Client: The target is the bacterial enzyme aminomethyltransferase, possibly just one domain of it.
Target sequence: MLDTTSTLKRTPFYARHLALGAKMVPFAGFEMPIQYEGIVAEHRAVRGGVGVFDVSHMGEIRLRGPGAKAYANRLVTNEVATVPEGKAVYTPMCLESGGIVDDLLVYASGRDRLLVVNAANFEKDLAWIRAHAPSDVTVQDENEDTAQLAVQGPGAEAVLARLYGDRVKSLEFYTFFEEGSGRDWRLVSRTGYTGEDGFEVYVRPSRALETWDRIFEAGAPALIRPIGLGARDTLRLEMGYCLYGNDIDETTNPLEAGLAWTVRFDKEDFIGKQPLVAAQRDGVGRKLVGLVLDGERIPRHGFEVSAQGRAVGTVTSGSMGISIGKPVAMAYTDKDHTRRGLKLEVRTRGQETPATVTGRPMYTMGSVRAPKPRRAE
Starting binder, a 64-residue minibinder: MTEEDFKKFSTDQLVKIFLNAKEGDLDFLEQRGIVSVLQDRLGDDDPNFIKVVKKYKDFIKNTS

Structure prediction before any mutation:
Amino acid sequence: MLDTTSTLKRTPFYARHLALGAKMVPFAGFEMPIQYEGIVAEHRAVRGGVGVFDVSHMGEIRLRGPGAKAYANRLVTNEVATVPEGKAVYTPMCLESGGIVDDLLVYASGRDRLLVVNAANFEKDLAWIRAHAPSDVTVQDENEDTAQLAVQGPGAEAVLARLYGDRVKSLEFYTFFEEGSGRDWRLVSRTGYTGEDGFEVYVRPSRALETWDRIFEAGAPALIRPIGLGARDTLRLEMGYCLYGNDIDETTNPLEAGLAWTVRFDKEDFIGKQPLVAAQRDGVGRKLVGLVLDGERIPRHGFEVSAQGRAVGTVTSGSMGISIGKPVAMAYTDKDHTRRGLKLEVRTRGQETPATVTGRPMYTMGSVRAPKPRRAE
Amino acid sequence: MTEEDFKKFSTDQLVKIFLNAKEGDLDFLEQRGIVSVLQDRLGDDDPNFIKVVKKYKDFIKNTS
């Protein structure tokens, strides 16, 4: 890692992090809080209450112009052109090979498509998007024009409803509203990365500190806490949510990663479609699965997964599952070792820890407002 | 201190650091780093590993 702490970027919330005594670390070119009170306490505050995350290090890219909807649809694997106004859509963006460039959210805002991308990938994503843009699409970098907070936990709705009214309660999962203009613009979406109910709030930098302060004031009765990147990782891992660079990268495709539900093969065209069609037809040789360990060893990226002494896969993410109470991991395993309930081992230095293949999420008690299964009614 | 820093310590040193730490001496990341190094060195039946894991799990369980 290059030591660039003297040149690291700061989010609009930097002074608040310092005032709260956050432990600041380099992350994706920013000085970011890894923790405040402590990762375990913060994790539990989100699972049982409500927490606020500074996620302004995420990147924002807006597609404008007559071709914006169609171009967004060609860039990503999911359907983002014909979705209703106010829909947010999770989707991979792939190379021509079908390998994943990034995973992102696309917000359907009028004729525009607003792309919210991973912090570490912003420059790569911007370059990729610009290189493929048709002449009738403007690719606008909005990263320095946007501050972003996540407010997550079973108490999040009440906090934001106090600030922004009953329309917060009316938001469905993966929908958003916008209000105001210019410096007073605000976007509130029912989206998150924690497995809990929650929202993400986008404002202009000039309104960032006021927004932070108002959220904490509104959340005081709920004992709202600031949450660092450490707990963000432990929360997402229990849900089996992918982290780009760990669980997915340009060498993985969405079908391998358990993201087939994001690939709309019925779209006429998108970058990477043909290799993904081939992968769907022929099957993938490995799949990303969840693991719960029945043992004491903590799985880490790169640990071998074995079955009856033979290597069958590799851990991509691992930690103690704070709410689950057992070590958890995500791993790619070969196609013959992906069935839920299958008993495998995670190996360290010739010692093996029993593991059971699980679905994702591994933690199932979250308050997230996922769509209910459809019924024939 | 990072996990890579802890790798430079002997097993006995890390065990002593971890087991003698009082509340607040090691943050979560330091605890995880020490446990990660020790689990690479110690077997499941090692009495020190058992003590380290118990203390680590108690910390996680008891942190509110």
The structures here are computed, and so are the verdicts on binding, which rest on how good each modelled interface looks; nothing was measured.

Client: Take E3D and Q39N together, on helices 1 and 3 of the binder. Any binding penalty expected from the pair?

Consultant: Yes, a penalty is predicted, so the starting design remains the parent sequence. The contacts don't explain it: neither position is placed reliably against the target, before or after the edits. Both edits keep the chemical character and shorten the side chain, E to D as an acid and Q to N as an amide. Lost reach is a possible reason, but only an inference, and the pair can't be separated here.

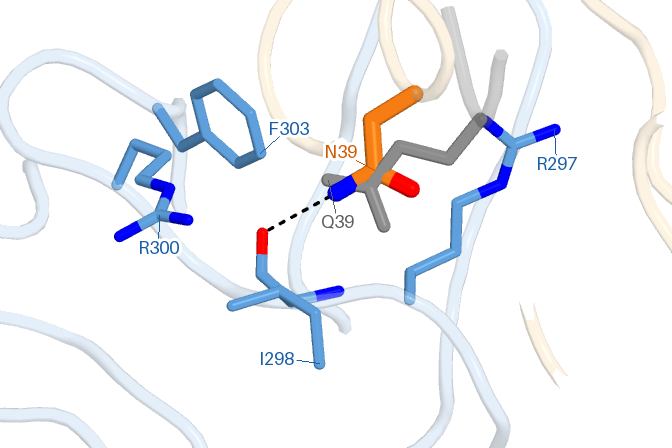
Close-up of the binder's Q39→N edit, with the old side chain in gray, the new one in orange and the target's R297, I298, R300 and F303 in blue. Only one of the repeated predictions is pictured each time, with dashes for its possible hydrogen bonds; some don't hold up in repeat predictions, and the text doesn't count them.

Client: Next is F49→W, on helix 4. Which better describes this variant: a stronger predicted binder than the parent sequence, or a weaker one?

Consultant: Neither; it is predicted to bind equivalently, and F49 stays. The parent's F49 has no dependable placement, while the variant's W49 is modelled lying against the target's E296 and R297. Both side chains are large and aromatic, which may be why the swap changes so little. The newly visible contact brings no predicted gain, a reminder that touching the target is not the same as binding it better.

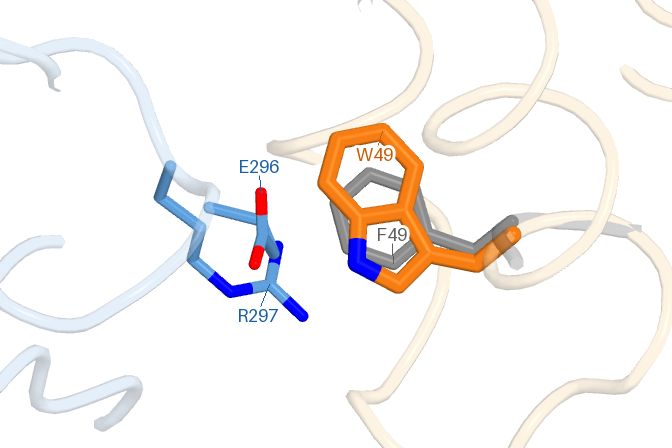
Close-up of the binder's F49→W edit beside the target's E296 and R297.

Client: Is the R41→K variant, changed on helix 3, a stronger or weaker predicted binder than the parent sequence?

Consultant: Weaker, by the prediction, so R41 is kept. The edit looks mild, since arginine and lysine are both long and positively charged. No reliable contact is modelled for either one, so the structures give no reason for the loss. All that can be said is that keeping the charge is not enough to keep the predicted binding.

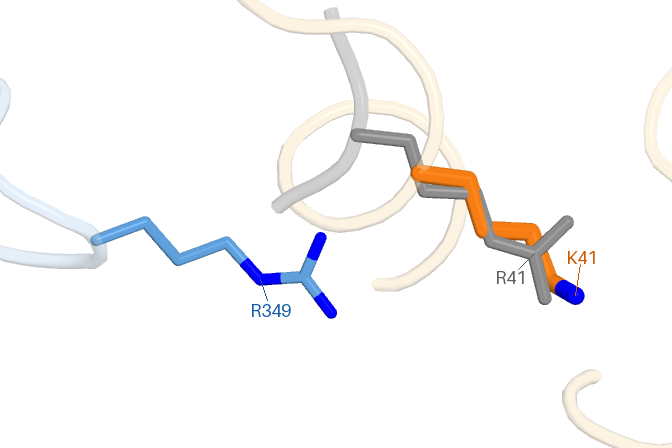
Close-up of the binder's R41→K edit, with the target's R349 drawn.

Client: Could you tell me whether S36→V, also on helix 3, is likely to hurt the interaction with the target?

Consultant: No, it should actually help: the variant is predicted to bind better, and V36 is carried forward into a new parent sequence. S36 had no reliable placement. V36 is modelled against the target's I298 and R300. Valine is greasier than serine, so the likely reason is that it suits a neighbor such as I298 better than a small polar group does. It was the only edit made, so the predicted gain belongs to it.

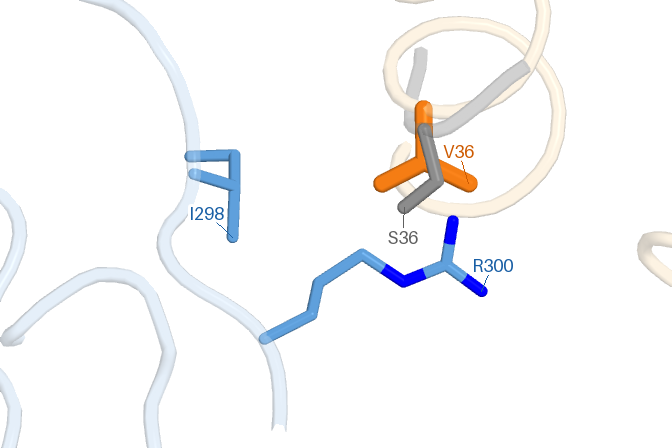
Close-up of the binder's S36→V edit beside the target's I298 and R300.

Client: With V36 in place, does L29→F on helix 3 strengthen how the binder is predicted to hold onto the target?

Consultant: No, binding is predicted to get weaker, and L29 stays. In the parent sequence, L29 nestles against two isoleucines of the target, I34 and I39, a natural match of greasy side chains. The model can't place F29 dependably, so those contacts can no longer be counted on. Phenylalanine is greasy too, so polarity isn't the issue; its bulkier ring may simply fit this spot less well than leucine.

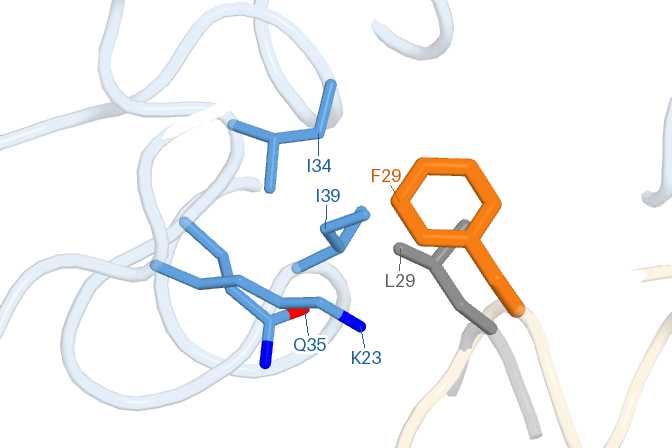
Close-up of the binder's L29→F edit, with the target's K23, I34, Q35 and I39 drawn.

Client: Now E3→K on helix 1 with V35→N on helix 3. Any predicted binding penalty from making both?

Consultant: Yes, and a large one, so neither edit is kept. In the parent sequence, E3 forms a salt bridge with the target's R300, while V35 only grazes the target's I298. Neither new side chain is placed with confidence. The likelier culprit is E3→K, because it puts a positive charge where a negative one was pairing with an arginine. That is an inference, since V35→N came along and wasn't tested alone.

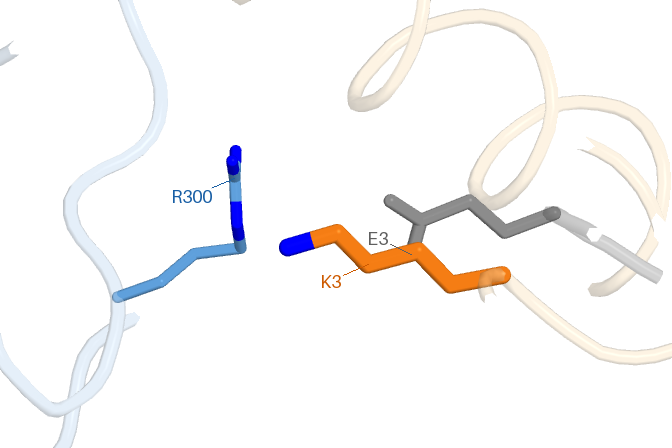
Close-up of the binder's E3→K edit beside the target's R300.

Client: Consider R32→Q on helix 3 plus S64→T in the loop at the binder's end. Which better describes this variant: a stronger predicted binder than the parent sequence, or a weaker one?

Consultant: A stronger binder, by a large predicted margin, and both edits are carried forward. R32 made a hydrogen bond to the backbone of the target's G318. Q32 instead lies against I298 and S319 of the target, hydrogen-bonding to S319 and to the backbone of M320. At position 64, serine and threonine alike have only light contact, S64 with the target's A41 and R44, T64 with A41 alone.

The rest of the interface shifts as well. The binder's F28 now meets the target's T234 and M320, and F59 meets V40. In exchange, D27 loses a hydrogen bond to the target's Q35, D40 a salt bridge with R300, and F49 its contact with R297. Glutamine's neutral, polar side chain seems well suited to its new partners, but the edits came together, so the credit can't be divided.

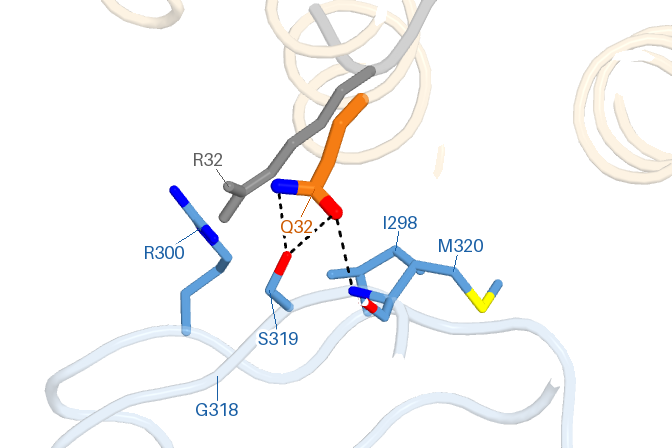
Close-up of the binder's R32→Q edit, with the target's I298, R300, G318, S319 and M320 drawn.

Client: On that new parent sequence, is the variant with D27→N, in a loop, and Q39→I, on helix 3, a stronger or weaker predicted binder?

Consultant: Weaker, and by a lot in the prediction; both original residues stay. D27 holds a salt bridge with the target's K23 and sits against Q35. Q39 lies against R297 and I298, its side chain hydrogen-bonding to the backbone of I298 while its own backbone bonds to R297. Neither replacement is placed reliably. Asparagine has no charge to offer K23, and isoleucine has no polar group for that backbone bond, so either edit could plausibly do harm. The pair doesn't show which matters more.

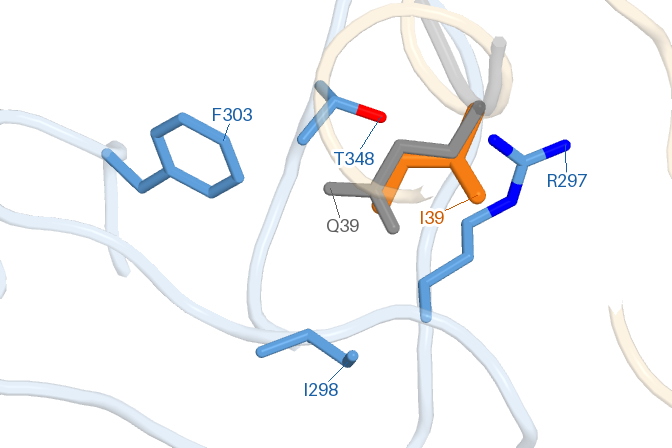
Close-up of the binder's Q39→I edit, with the target's R297, I298, F303 and T348 drawn.

Client: Back to position 41, this time R41→Q. Is it likely to hurt the predicted interaction with the target?

Consultant: No, the interaction is predicted to stay about the same, and R41 is kept. Both R41 and Q41 have only a faint contact with the target's R349. Arginine's positive charge has no evident partner there, which may be why a neutral side chain does as well. That doesn't explain why lysine was predicted to do worse in the earlier parent sequence, and the contacts leave that open.

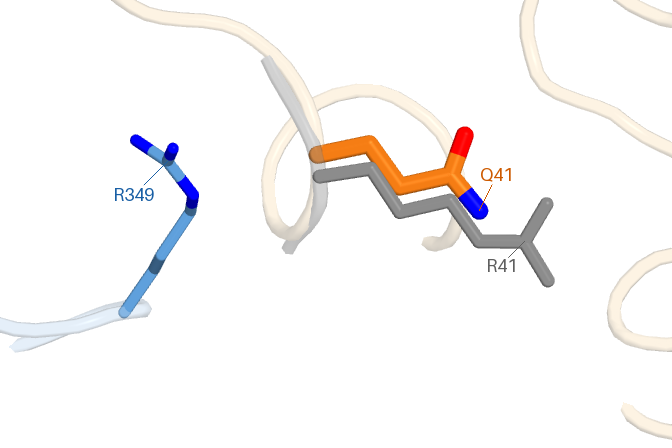
Close-up of the binder's R41→Q edit beside the target's R349.

Client: Does K57→E, on helix 4, strengthen the binder's predicted hold on the target?

Consultant: No, binding is predicted to become much weaker, so K57 stays. K57 lies against the target's E296 and forms a salt bridge with it. E57 puts a second negative charge close to that same glutamate. Attraction becomes repulsion, the likely reason for so large a predicted loss from a single edit.

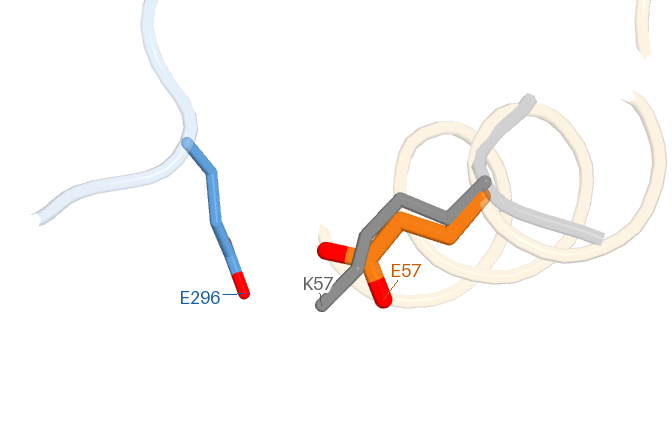
Close-up of the binder's K57→E edit beside the target's E296.

Client: What about Q39→D together with F49→Y? Any predicted binding penalty there?

Consultant: Yes, a heavy one, and the parent sequence stands. The contacts alone wouldn't suggest it. D39 keeps the hydrogen bonds to R297 and to the backbone of I298, and still lies against the target's R297, losing only its contact with the I298 side. Y49 even sits more firmly against R297 than F49, which merely brushes it. Aspartate is shorter than glutamine and charged, and either difference might matter, but the models don't settle it, and the two edits can't be told apart.

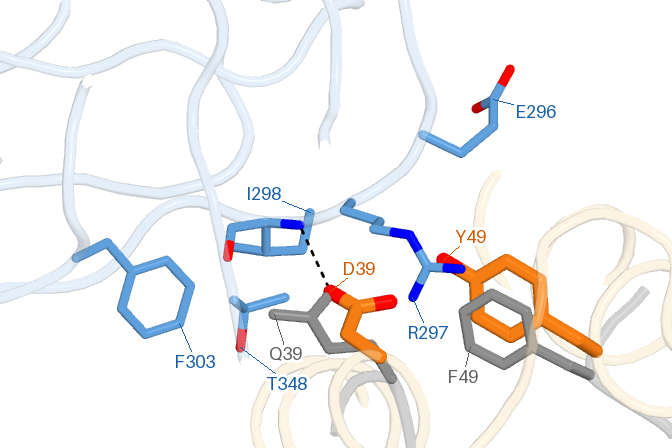
Close-up of the binder's Q39→D and F49→Y edits, with the target's E296, R297, I298, F303 and T348 drawn.

Client: Then V53→I and K57→L, both on helix 4. Is this variant a stronger predicted binder than the parent sequence, or a weaker one?

Consultant: A weaker one, far weaker in the prediction, and neither edit is kept. V53 and I53 both lie against the target's E296, so little changes there. L57 also stays against E296 but, having no charge, loses the salt bridge that K57 makes. That loss is the likelier cause, and it agrees with the result for K57→E, though V53→I can't be cleared without its own test.

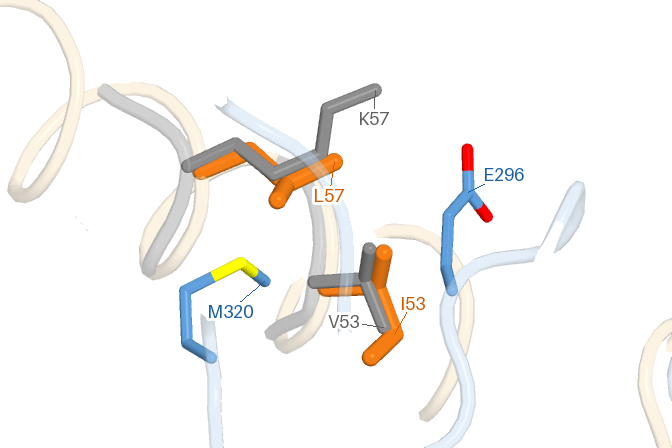
Close-up of the binder's K57→L and V53→I edits, with the target's E296 and M320 drawn.

Client: Is the Q39→E variant, with nothing else changed, a stronger or weaker predicted binder than the parent sequence?

Consultant: Weaker, again by a large predicted margin, so Q39 stays. Here the loss belongs to position 39 alone. The model no longer places the residue dependably, so Q39's contacts with the target's R297 and I298, hydrogen bonds included, can't be relied on. Glutamate is about the same size as glutamine, which points to its negative charge as the likely problem, even with the positively charged R297 nearby.

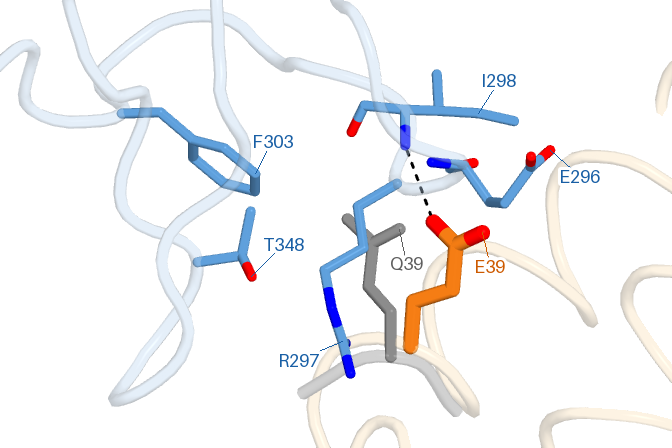
Close-up of the binder's Q39→E edit, with the target's E296, R297, I298, F303 and T348 drawn.

Client: Would Y56→F, on helix 4, be likely to hurt the predicted interaction?

Consultant: No, it should help: binding is predicted to improve, and F56 is carried forward into a new parent sequence. Tyrosine and phenylalanine both rest against the target's M320, so that contact survives, while the binder's F28 loses its contact with the target's T234. The edit removes one hydroxyl and keeps the aromatic ring. A less polar ring probably suits the greasy methionine better, though the contact lists don't show this directly.

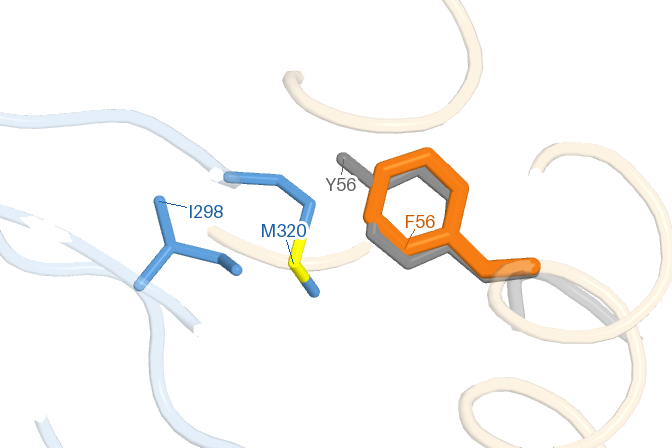
Close-up of the binder's Y56→F edit, with the target's I298 and M320 drawn.

Client: Does K61→S, near the end of helix 4, strengthen how the binder is predicted to hold onto the target?

Consultant: No, binding is predicted to stay roughly where it was, and K61 is kept. Lysine and serine each touch the target's R44 only lightly, so little rides on this side chain. Lysine's positive charge has nothing to gain from an arginine. The variant's model also lacks the salt bridge between the binder's D40 and the target's R349, yet the overall prediction hardly moves.

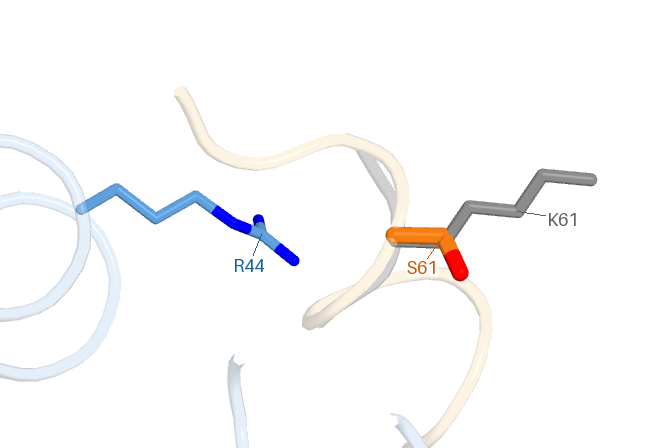
Close-up of the binder's K61→S edit beside the target's R44.

Client: And D40→W on helix 3 with F56→I on helix 4: any predicted binding penalty?

Consultant: Yes, a large one, so both residues stay as they were. D40 lies against the target's R349 and forms a salt bridge with it, and F56 rests against M320. Neither W40 nor I56 is placed reliably. Tryptophan can't supply the negative charge, and isoleucine lacks the aromatic ring, so both are plausible causes, with no way to separate them.

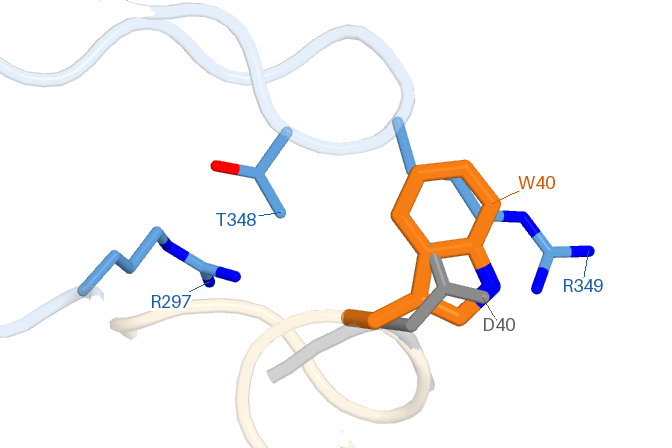
Close-up of the binder's D40→W edit, the variant laid onto the parent sequence's pose, with the target's R297, T348 and R349 drawn.

Client: Which design stands as the best, and what does this target want from a binder?

Consultant: The best is the parent sequence as it now stands, carrying R32→Q, S36→V, Y56→F and S64→T. It is predicted to bind far better than the starting design.
Final binder: MTEEDFKKFSTDQLVKIFLNAKEGDLDFLEQQGIVVVLQDRLGDDDPNFIKVVKKFKDFIKNTT

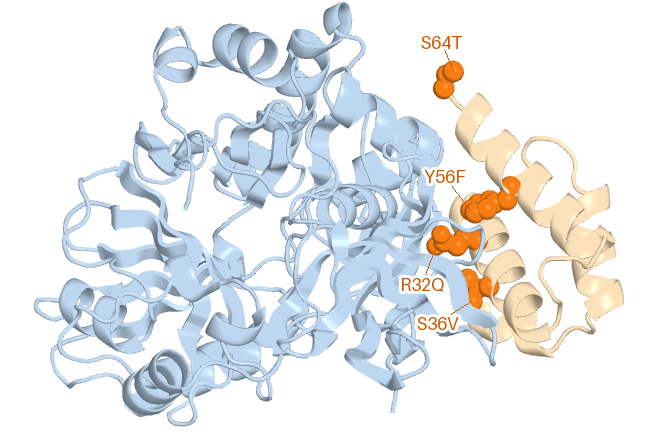
The whole final complex, with the target in pale blue, the binder in pale orange and the side chains that differ from the start as orange spheres.

Consultant: The predictions favor matching charges at the rim. K57 should stay positive to face the target's E296; of all the charged positions, this one has the clearest support. E3 and D27 pair with R300 and K23, and D40 with R349, so acids look right there, though their replacements were tested only alongside other edits, and the D40 pairing can vanish from a model at little predicted cost.

Between these, the target favors greasy side chains of the right shape: leucine at 29 against I34 and I39, valine at 36 against I298 and R300, and phenylalanine at 56 against M320. F28 also lies against I39, V40, M320 and I322, but was never varied.

Position 39 wants glutamine. Every replacement tried there came with a predicted loss, and glutamate did so alone. Glutamine at 32 also looks favorable, with its share of the gain unproven. Positions 41 and 61 matter less, although lysine at 41 is a doubtful choice. Above all, avoid placing a negative charge near E296, a charge at position 39, or extra bulk at position 29.